Researcher: The target is shikimate kinase from Gemmatimonadota: MIPAPERIVLVGLSGAGKSTVGPLVCAQLDAAGEHDWGFVDLDAEIEAKAGRTIPEIFARQGEAAFRKLERAVSREVAASGRIVVATGGGWIELKDAVAEMLHRSIAVYLQVSPEVAAARISAQGGGRPLVGGPNPLEKLRELLARRERLYLQSQHTVSVDSMSPDEVASYIVALATGRTRN

The starting minibinder is: MSREELRERLERRLREIEEEVKRDVEREARRLGIRGVEVSVRAYLNSSGEIFIFVKLRSRRKGRTGIHYFFLDRDRRRLRRRLRRFAEALSR

Predicted structure:
């Protein structure tokens, strides 16, 4: 018997749509009769725990302090079941936190091109310290080059450049329930 | 109105909804006699204009950590059921 996953974990660059897709996954699971699922955005939880925005954490306490909070929040969420988790783009580099979170989880890499990611981040008005500044596209290319091998260790990859958020969510729901259309 | 002003206005509306729902959940917990629970609420807007609401319940009790995240629709029976399940988990 293969038990249902305890978590659905979304990874990928900032701008991949993780926080847009995650709530849709939960809503679609609910419509399909899976009523026990929740959603958490790790970055939002970090801000709530810190009482500051992520840019403020970086400016006042530095990246190391942010990563310490990220680990702590990640561990707290990893103890939860039936939850869709949107992770920050750099979370995948925290090997201990990743291993703990992915136990009994489905990991899904939302693969976005840096060009699409940059456009989405610009429309959102910033707020991502590692991709802020005058050249977000070049920074996103750099981050992808460093991180993509880690993202690709996920059980599933979905190329999202040409998919609507609802289409991405439907695909993820099919993975989680073992129900594929084909 | 600029796109930035519209976005800020919309975000303010979502925060207002979050506070309203938080108060509703807290009121329902009180009606059920559930104590020692911290409630957080987040609202998300999709591209079709639908608002999705997620609730986080956290125990304030020493040594008993219970955190439940759930999707909240308009069905109050599911809200009561989730609050009772959370309270029962804390009693163990």

Modeller: All structures here are computed, and whether a swap helps or hurts binding is a prediction that no measurement has confirmed.

Researcher: What comes of N46→D/I67→T/F71→K/R82→K in the binder?

Modeller: The set is predicted to be tolerated, with no real change, so the starting design remains the incumbent. On the binder's third strand, K71 forms a salt bridge with target D30 and keeps the backbone hydrogen bond to target W37, which needs no particular side chain. But T67 gives up packing against target E76, and salt bridges from binder positions 42, 78 and 82 disappear. D46, like the asparagine, only grazes the target. Gains and losses may cancel.

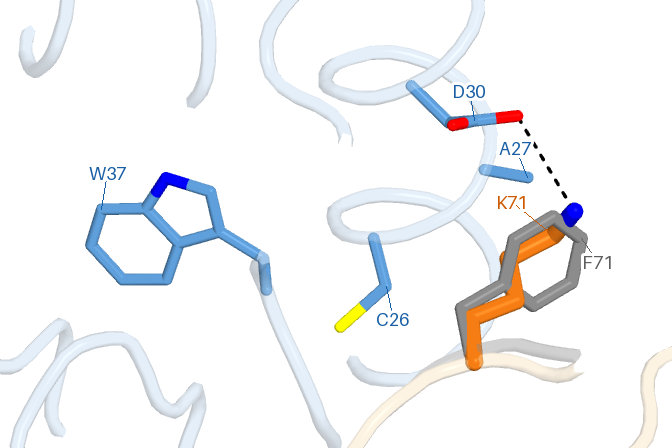
F71→K beside target C26, A27, D30 and W37, with the old side chain gray, the new one orange and target residues blue. In every panel, a dashed line is a polar contact in that particular model; the text goes by what most predictions agree on, which may be fewer bonds.

Researcher: And R42→H/F54→S/R58→I/R78→E?

Modeller: That is predicted to be severely damaging, and the binder can no longer be placed reliably. The arginines had paired with target E45, E76 and D30, respectively, while F54, on the second strand, lay against target P23, C26, G38 and F39. Charge pairing and nonpolar packing are removed together, so I cannot separate their effects.

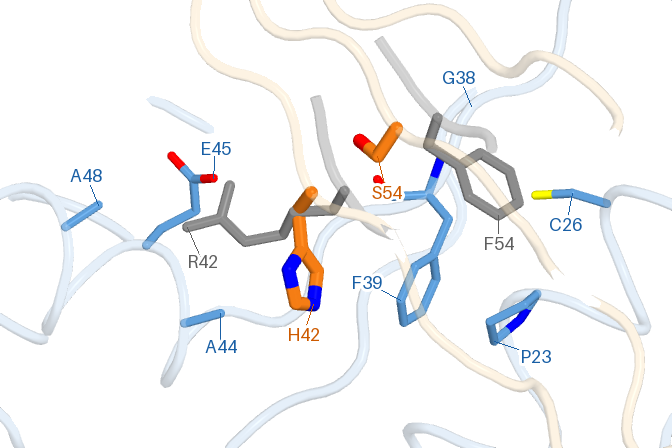
R42→H/F54→S overlaid on the earlier pose, near target P23, C26, F39, A44 and E45.

Researcher: What about F54→R/R82→K?

Modeller: Heavy damage is predicted, with no dependable binding position. Lysine at 82 was accommodated in the first trial, so suspicion falls on R54, which would bring a charge into the largely nonpolar patch the phenyl ring covered.

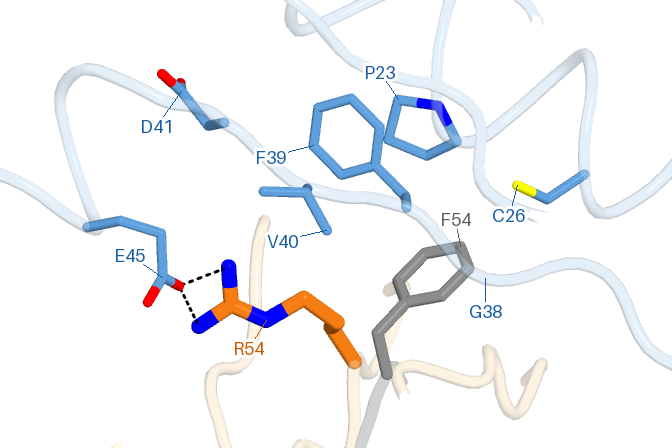
F54→R among target P23, C26, G38 and F39.

Researcher: How does R7→L/Y69→R/F70→I/F71→M fare?

Modeller: It is predicted to be highly damaging, leaving the docking uncertain. Binder R7 and F70 only brushed the target, but Y69 rested on target V40, S80 and I83, and F71 on target D30. Stripping these rings from the third strand plausibly removes a broad packing surface.

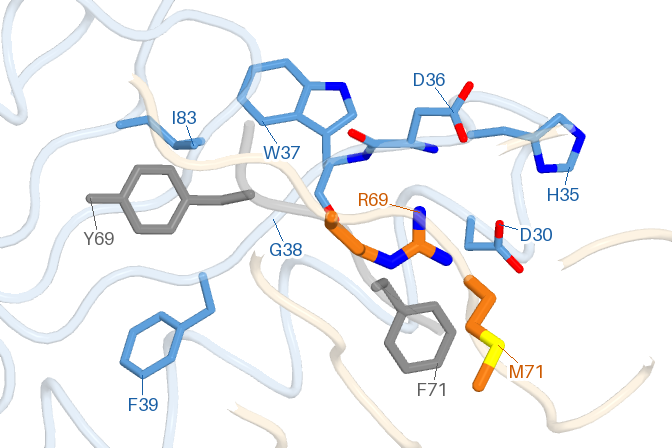
Y69→R/F71→M near target D30, W37, G38 and I83.

Researcher: What does F52→L/R82→Y do?

Modeller: The pair is predicted to be advantageous and becomes the incumbent. On the second strand, F52 packed against target L24 and A27; the smaller leucine meets P23 and A27, perhaps fitting that helical surface better. In the binder's second helix, Y82 keeps the hydrogen bond to the backbone of target H35 but loses the salt bridge to target D36. Neither swap can be credited alone.

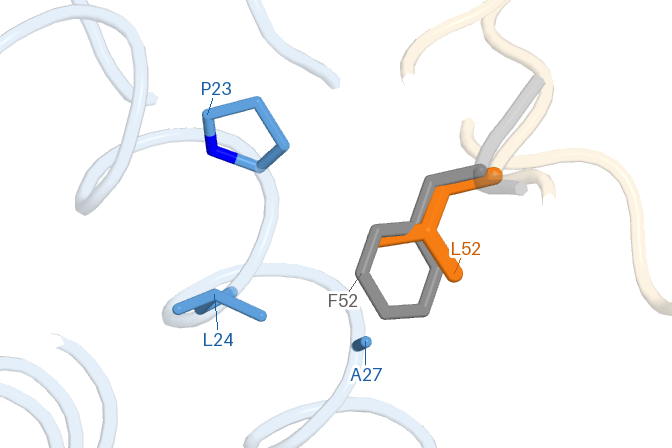
F52→L against target P23, L24 and A27.

Researcher: Suppose we take R7→E/R64→F/Y69→F.

Modeller: The prediction is strongly damaging, with no settled placement. Binder R64 had no stable contact, and R7 just skimmed target Q124. F69 retains the ring that lay on target V40, S80 and I83 but lacks its hydroxyl. That group might matter, as might the two lost positive charges.

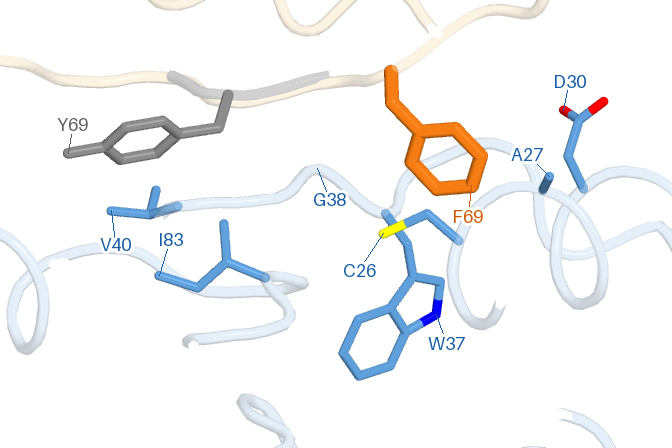
Y69→F overlaid on the earlier pose, with target W37, G38, V40 and I83.

Researcher: And R7→E/R31→D/G66→L/D75→Y?

Modeller: These are also predicted to be very damaging, and no reliable complex emerges. Only binder R7 even grazed the target, so lost contacts explain little. Two arginines turning acidic could be unfavorable near an acidic surface, or leucine in place of glycine could disturb the third strand.

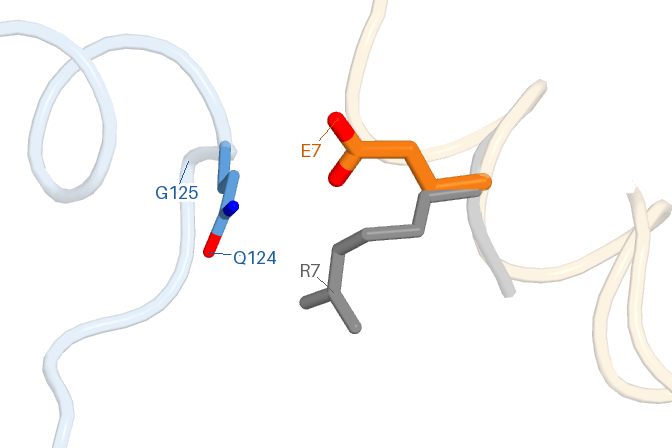
R7→E overlaid on the earlier pose, near target Q124 and G125.

Researcher: What happens with D24→E/V39→I/L52→F?

Modeller: A large, damaging shift is predicted, and the binder's position becomes unclear. Binder D24 and V39 had no lasting contacts, while L52 sat on target P23 and A27. Yet the starting design docked with phenylalanine there, so the contacts do not account for a drop this large.

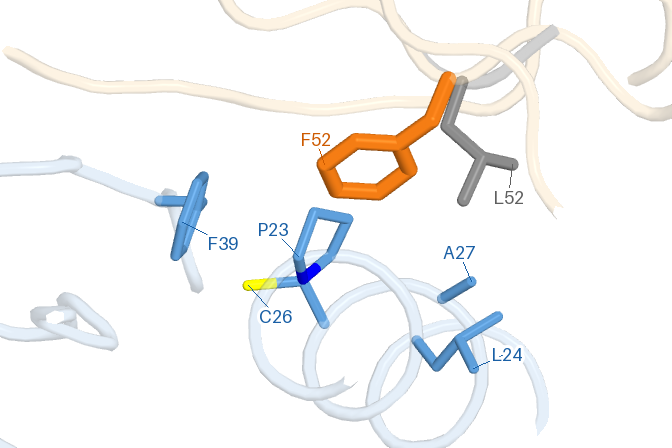
L52→F beside target P23, L24 and A27.

Researcher: How about F71→Y/D73→V/R76→K/A89→E?

Modeller: This combination is predicted to be advantageous, and it takes over as incumbent. Y71 preserves the packing on target A27 and D30 and the backbone bond to W37, and also reaches target C26. In the following loop, V73 lightly touches target D30, where an aspartate would offer a like charge. Binder positions 76 and 89 stay clear of the target. Wider packing and less repulsion are plausible reasons, though neither is isolated.

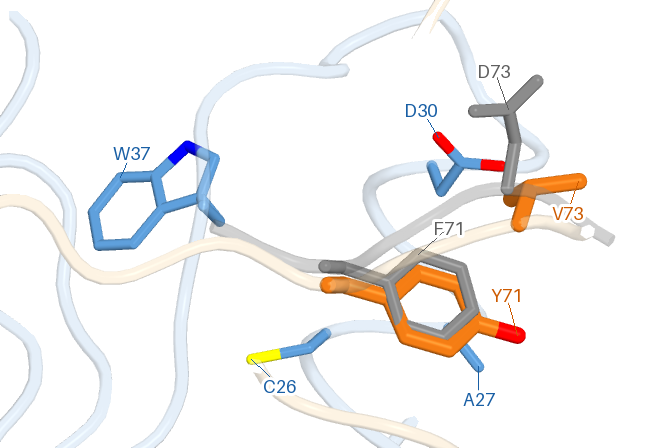
F71→Y/D73→V with target C26, A27, D30 and W37.

Researcher: What of E19→R/N46→A/Y82→R?

Modeller: They are predicted to be advantageous, and all pass into the new incumbent. The direct contacts hardly explain it. Binder R19 makes none, A46 touches target L24 less than the asparagine did, and the restored R82 only brushes target D36, without the tyrosine's bond to H35. Elsewhere, binder S47 gains a hydrogen bond to target D166 and binder L52 now packs on target L24, so the smaller residue at 46 may let its neighbors settle closer.

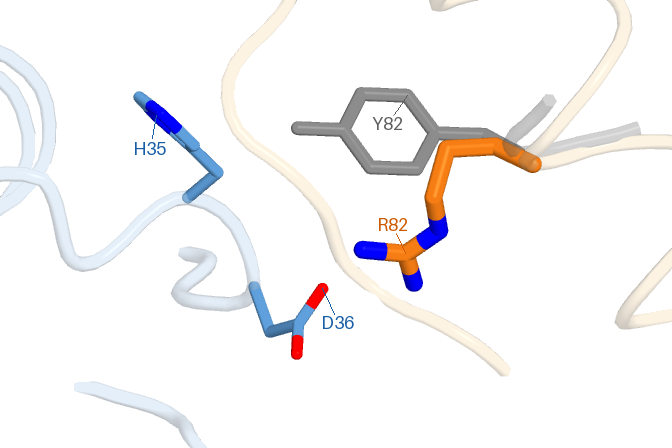
Y82→R beside target H35 and D36.

Researcher: And L45→A/S91→A?

Modeller: The pair is predicted to be tolerated, essentially neutral, and is not carried forward. Neither binder position, on the first strand and second helix respectively, holds a contact before or after. The bond from binder S47 to target D166 goes, which suggests it is dispensable.

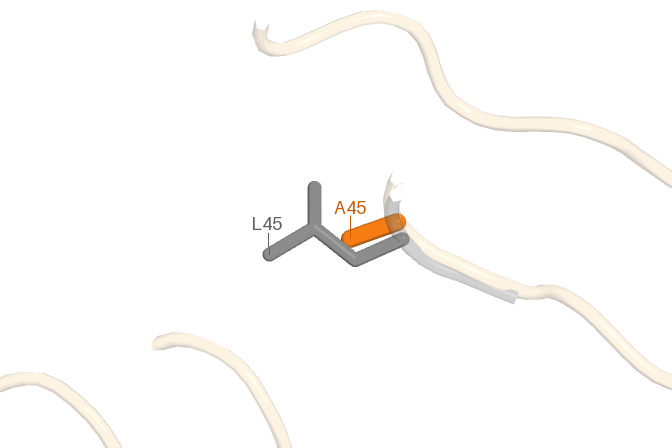
L45→A, with no target residue close enough to draw.

Researcher: What follows from I17→V/H68→M/L72→Y?

Modeller: They are predicted to be deeply damaging, with no trustworthy docking. None of these binder residues had a steady contact, so the interface offers no direct explanation. They may support the fold, particularly 68 and 72, which flank the contacting residues 69 and 71.

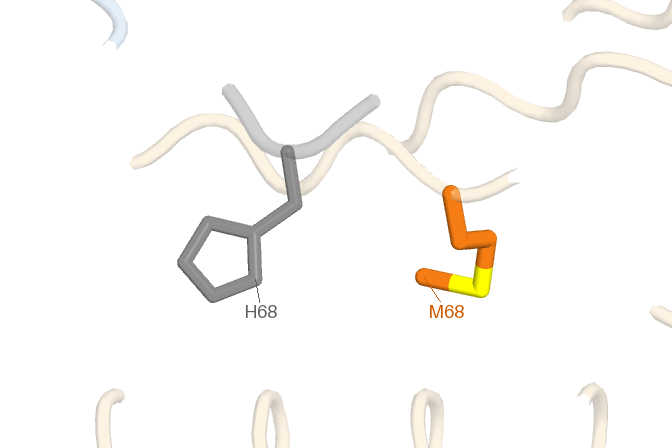
H68→M overlaid on the earlier pose, with no target residue close enough to draw.

Researcher: How does R7→Q/R42→N/L52→Y/F54→Y compare?

Modeller: It is predicted to be markedly damaging, and the placement is unresolved. In the incumbent, R7 hydrogen-bonds to the backbone of target A123 and R42 pairs with target E45. Shorter, neutral replacements may lose both, while the tyrosines add bulk and hydroxyls to the nonpolar patch around target P23, possibly crowding it.

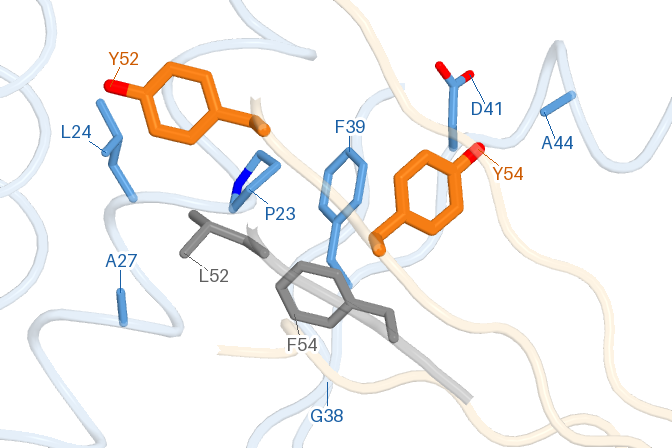
L52→Y/F54→Y near target P23, L24, A27, G38 and F39.

Researcher: What about Y44→M/F54→S/R85→F?

Modeller: Severe damage is the prediction, with no convincing bound arrangement. Binder Y44 and F54, on neighboring strands, both covered target P23 and F39. Flexible methionine and small serine probably cannot replace those rings, and F85 cannot keep the arginine's salt bridge to target D36.

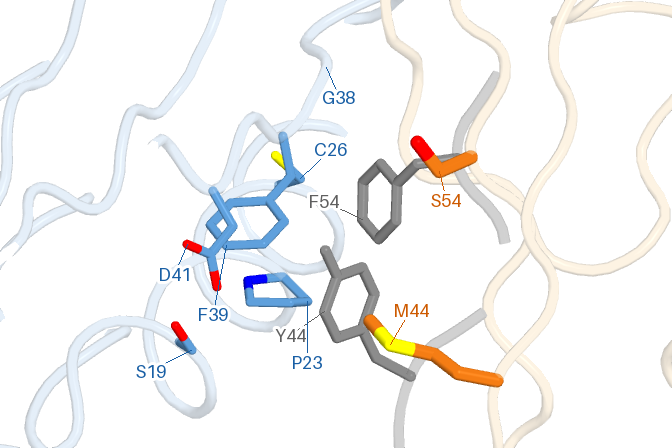
Y44→M/F54→S around target P23, C26, G38 and F39.

Researcher: And R42→Y/S47→Y?

Modeller: Together they are predicted to be very damaging, leaving the pose in doubt. On the first strand, R42 packed on target A44 and paired with E45; in a loop, S47 bonded to target D166. Earlier trials lost those polar links without harm, so the bulk of the tyrosines may be the larger problem.

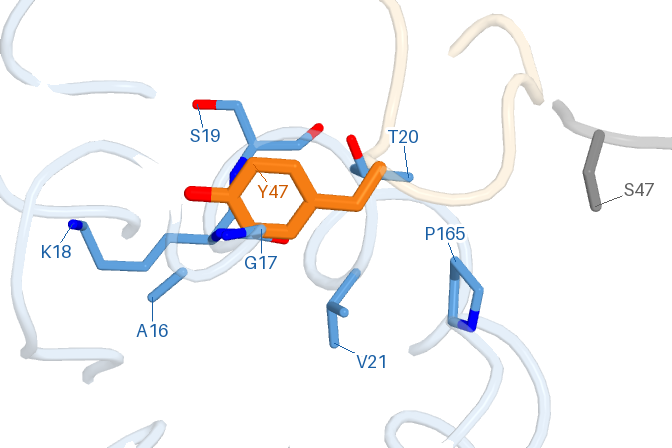
S47→Y overlaid on the earlier pose, near target K18, S19, T20 and P165.

Researcher: What does R7→M/F54→M/I67→Q/R78→S give?

Modeller: A strongly damaging result is predicted, again without a secure placement. Methionine keeps position 54 nonpolar but lacks the flat ring. The other swaps threaten the bond to target A123, the packing on target E76 and the salt bridge to target D30, so the cause may be shared.

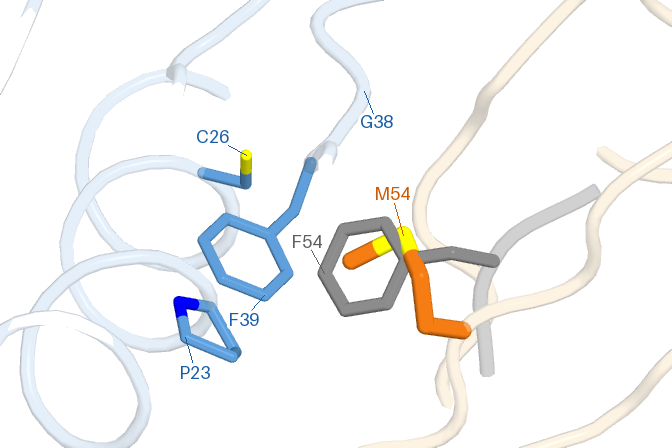
F54→M against target P23, C26, G38 and F39.

Researcher: How about R7→H/I67→V?

Modeller: These are predicted to be tolerated, making little difference, and the incumbent stays. H7 loses the bond to target A123. The shorter V67 no longer packs on target E76 but keeps a backbone hydrogen bond with target S80. Both lost contacts seem optional, which makes losing R7 alone an unlikely cause of the earlier setbacks.

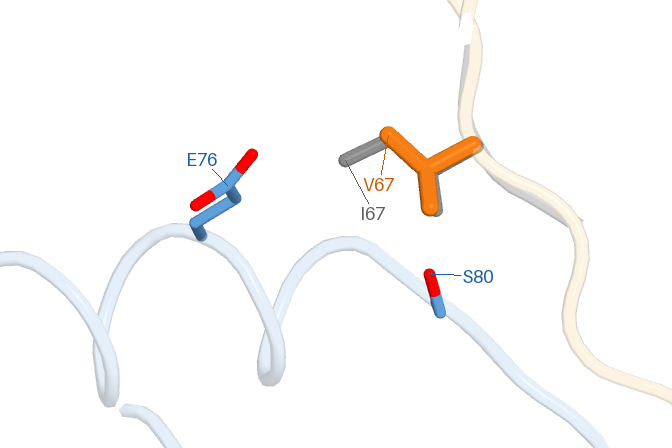
I67→V beside target E76 and S80.

Researcher: Which design comes out best overall?

Modeller: The one carrying E19→R/N46→A/F52→L/F71→Y/D73→V/R76→K/A89→E, with position 82 back at arginine. It is predicted to bind far better than the start, through a confidently modelled interface.

Its sequence is: MSREELRERLERRLREIEREVKRDVEREARRLGIRGVEVSVRAYLASSGEILIFVKLRSRRKGRTGIHYFYLVRDKRRLRRRLRRFAEELSR

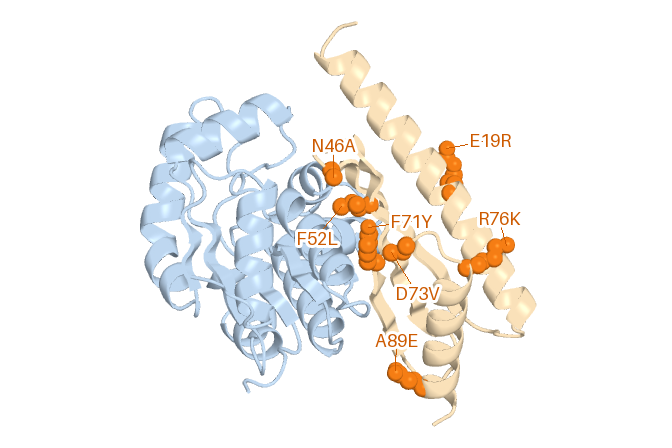
The final complex, with the target pale blue, the binder pale orange and side chains that differ from the start as orange spheres.

Researcher: So what does this target want from a binder?

Modeller: The predictions favor a sheet that lays aromatic and nonpolar side chains across it. That means binder Y44 and F54 over target P23 and F39, L52 against target P23, L24 and A27, and Y69 on target V40, S80 and I83. Position 71 bonds through its backbone to target W37, and the best design has tyrosine there.

Around that core, they favor positive charges facing the target's acids: binder R42 and K56 at E45, R58 at E76, R78 at D30 and R85 at D36. Binder positions 7, 67 and 82 allow some variation.

They argue against replacing F54 or Y69, since every variant that did so fared far worse, though always alongside other swaps. They also discourage removing several salt bridges together with core packing, putting bulky rings at both 42 and 47, and assuming that a residue away from the interface is free to change.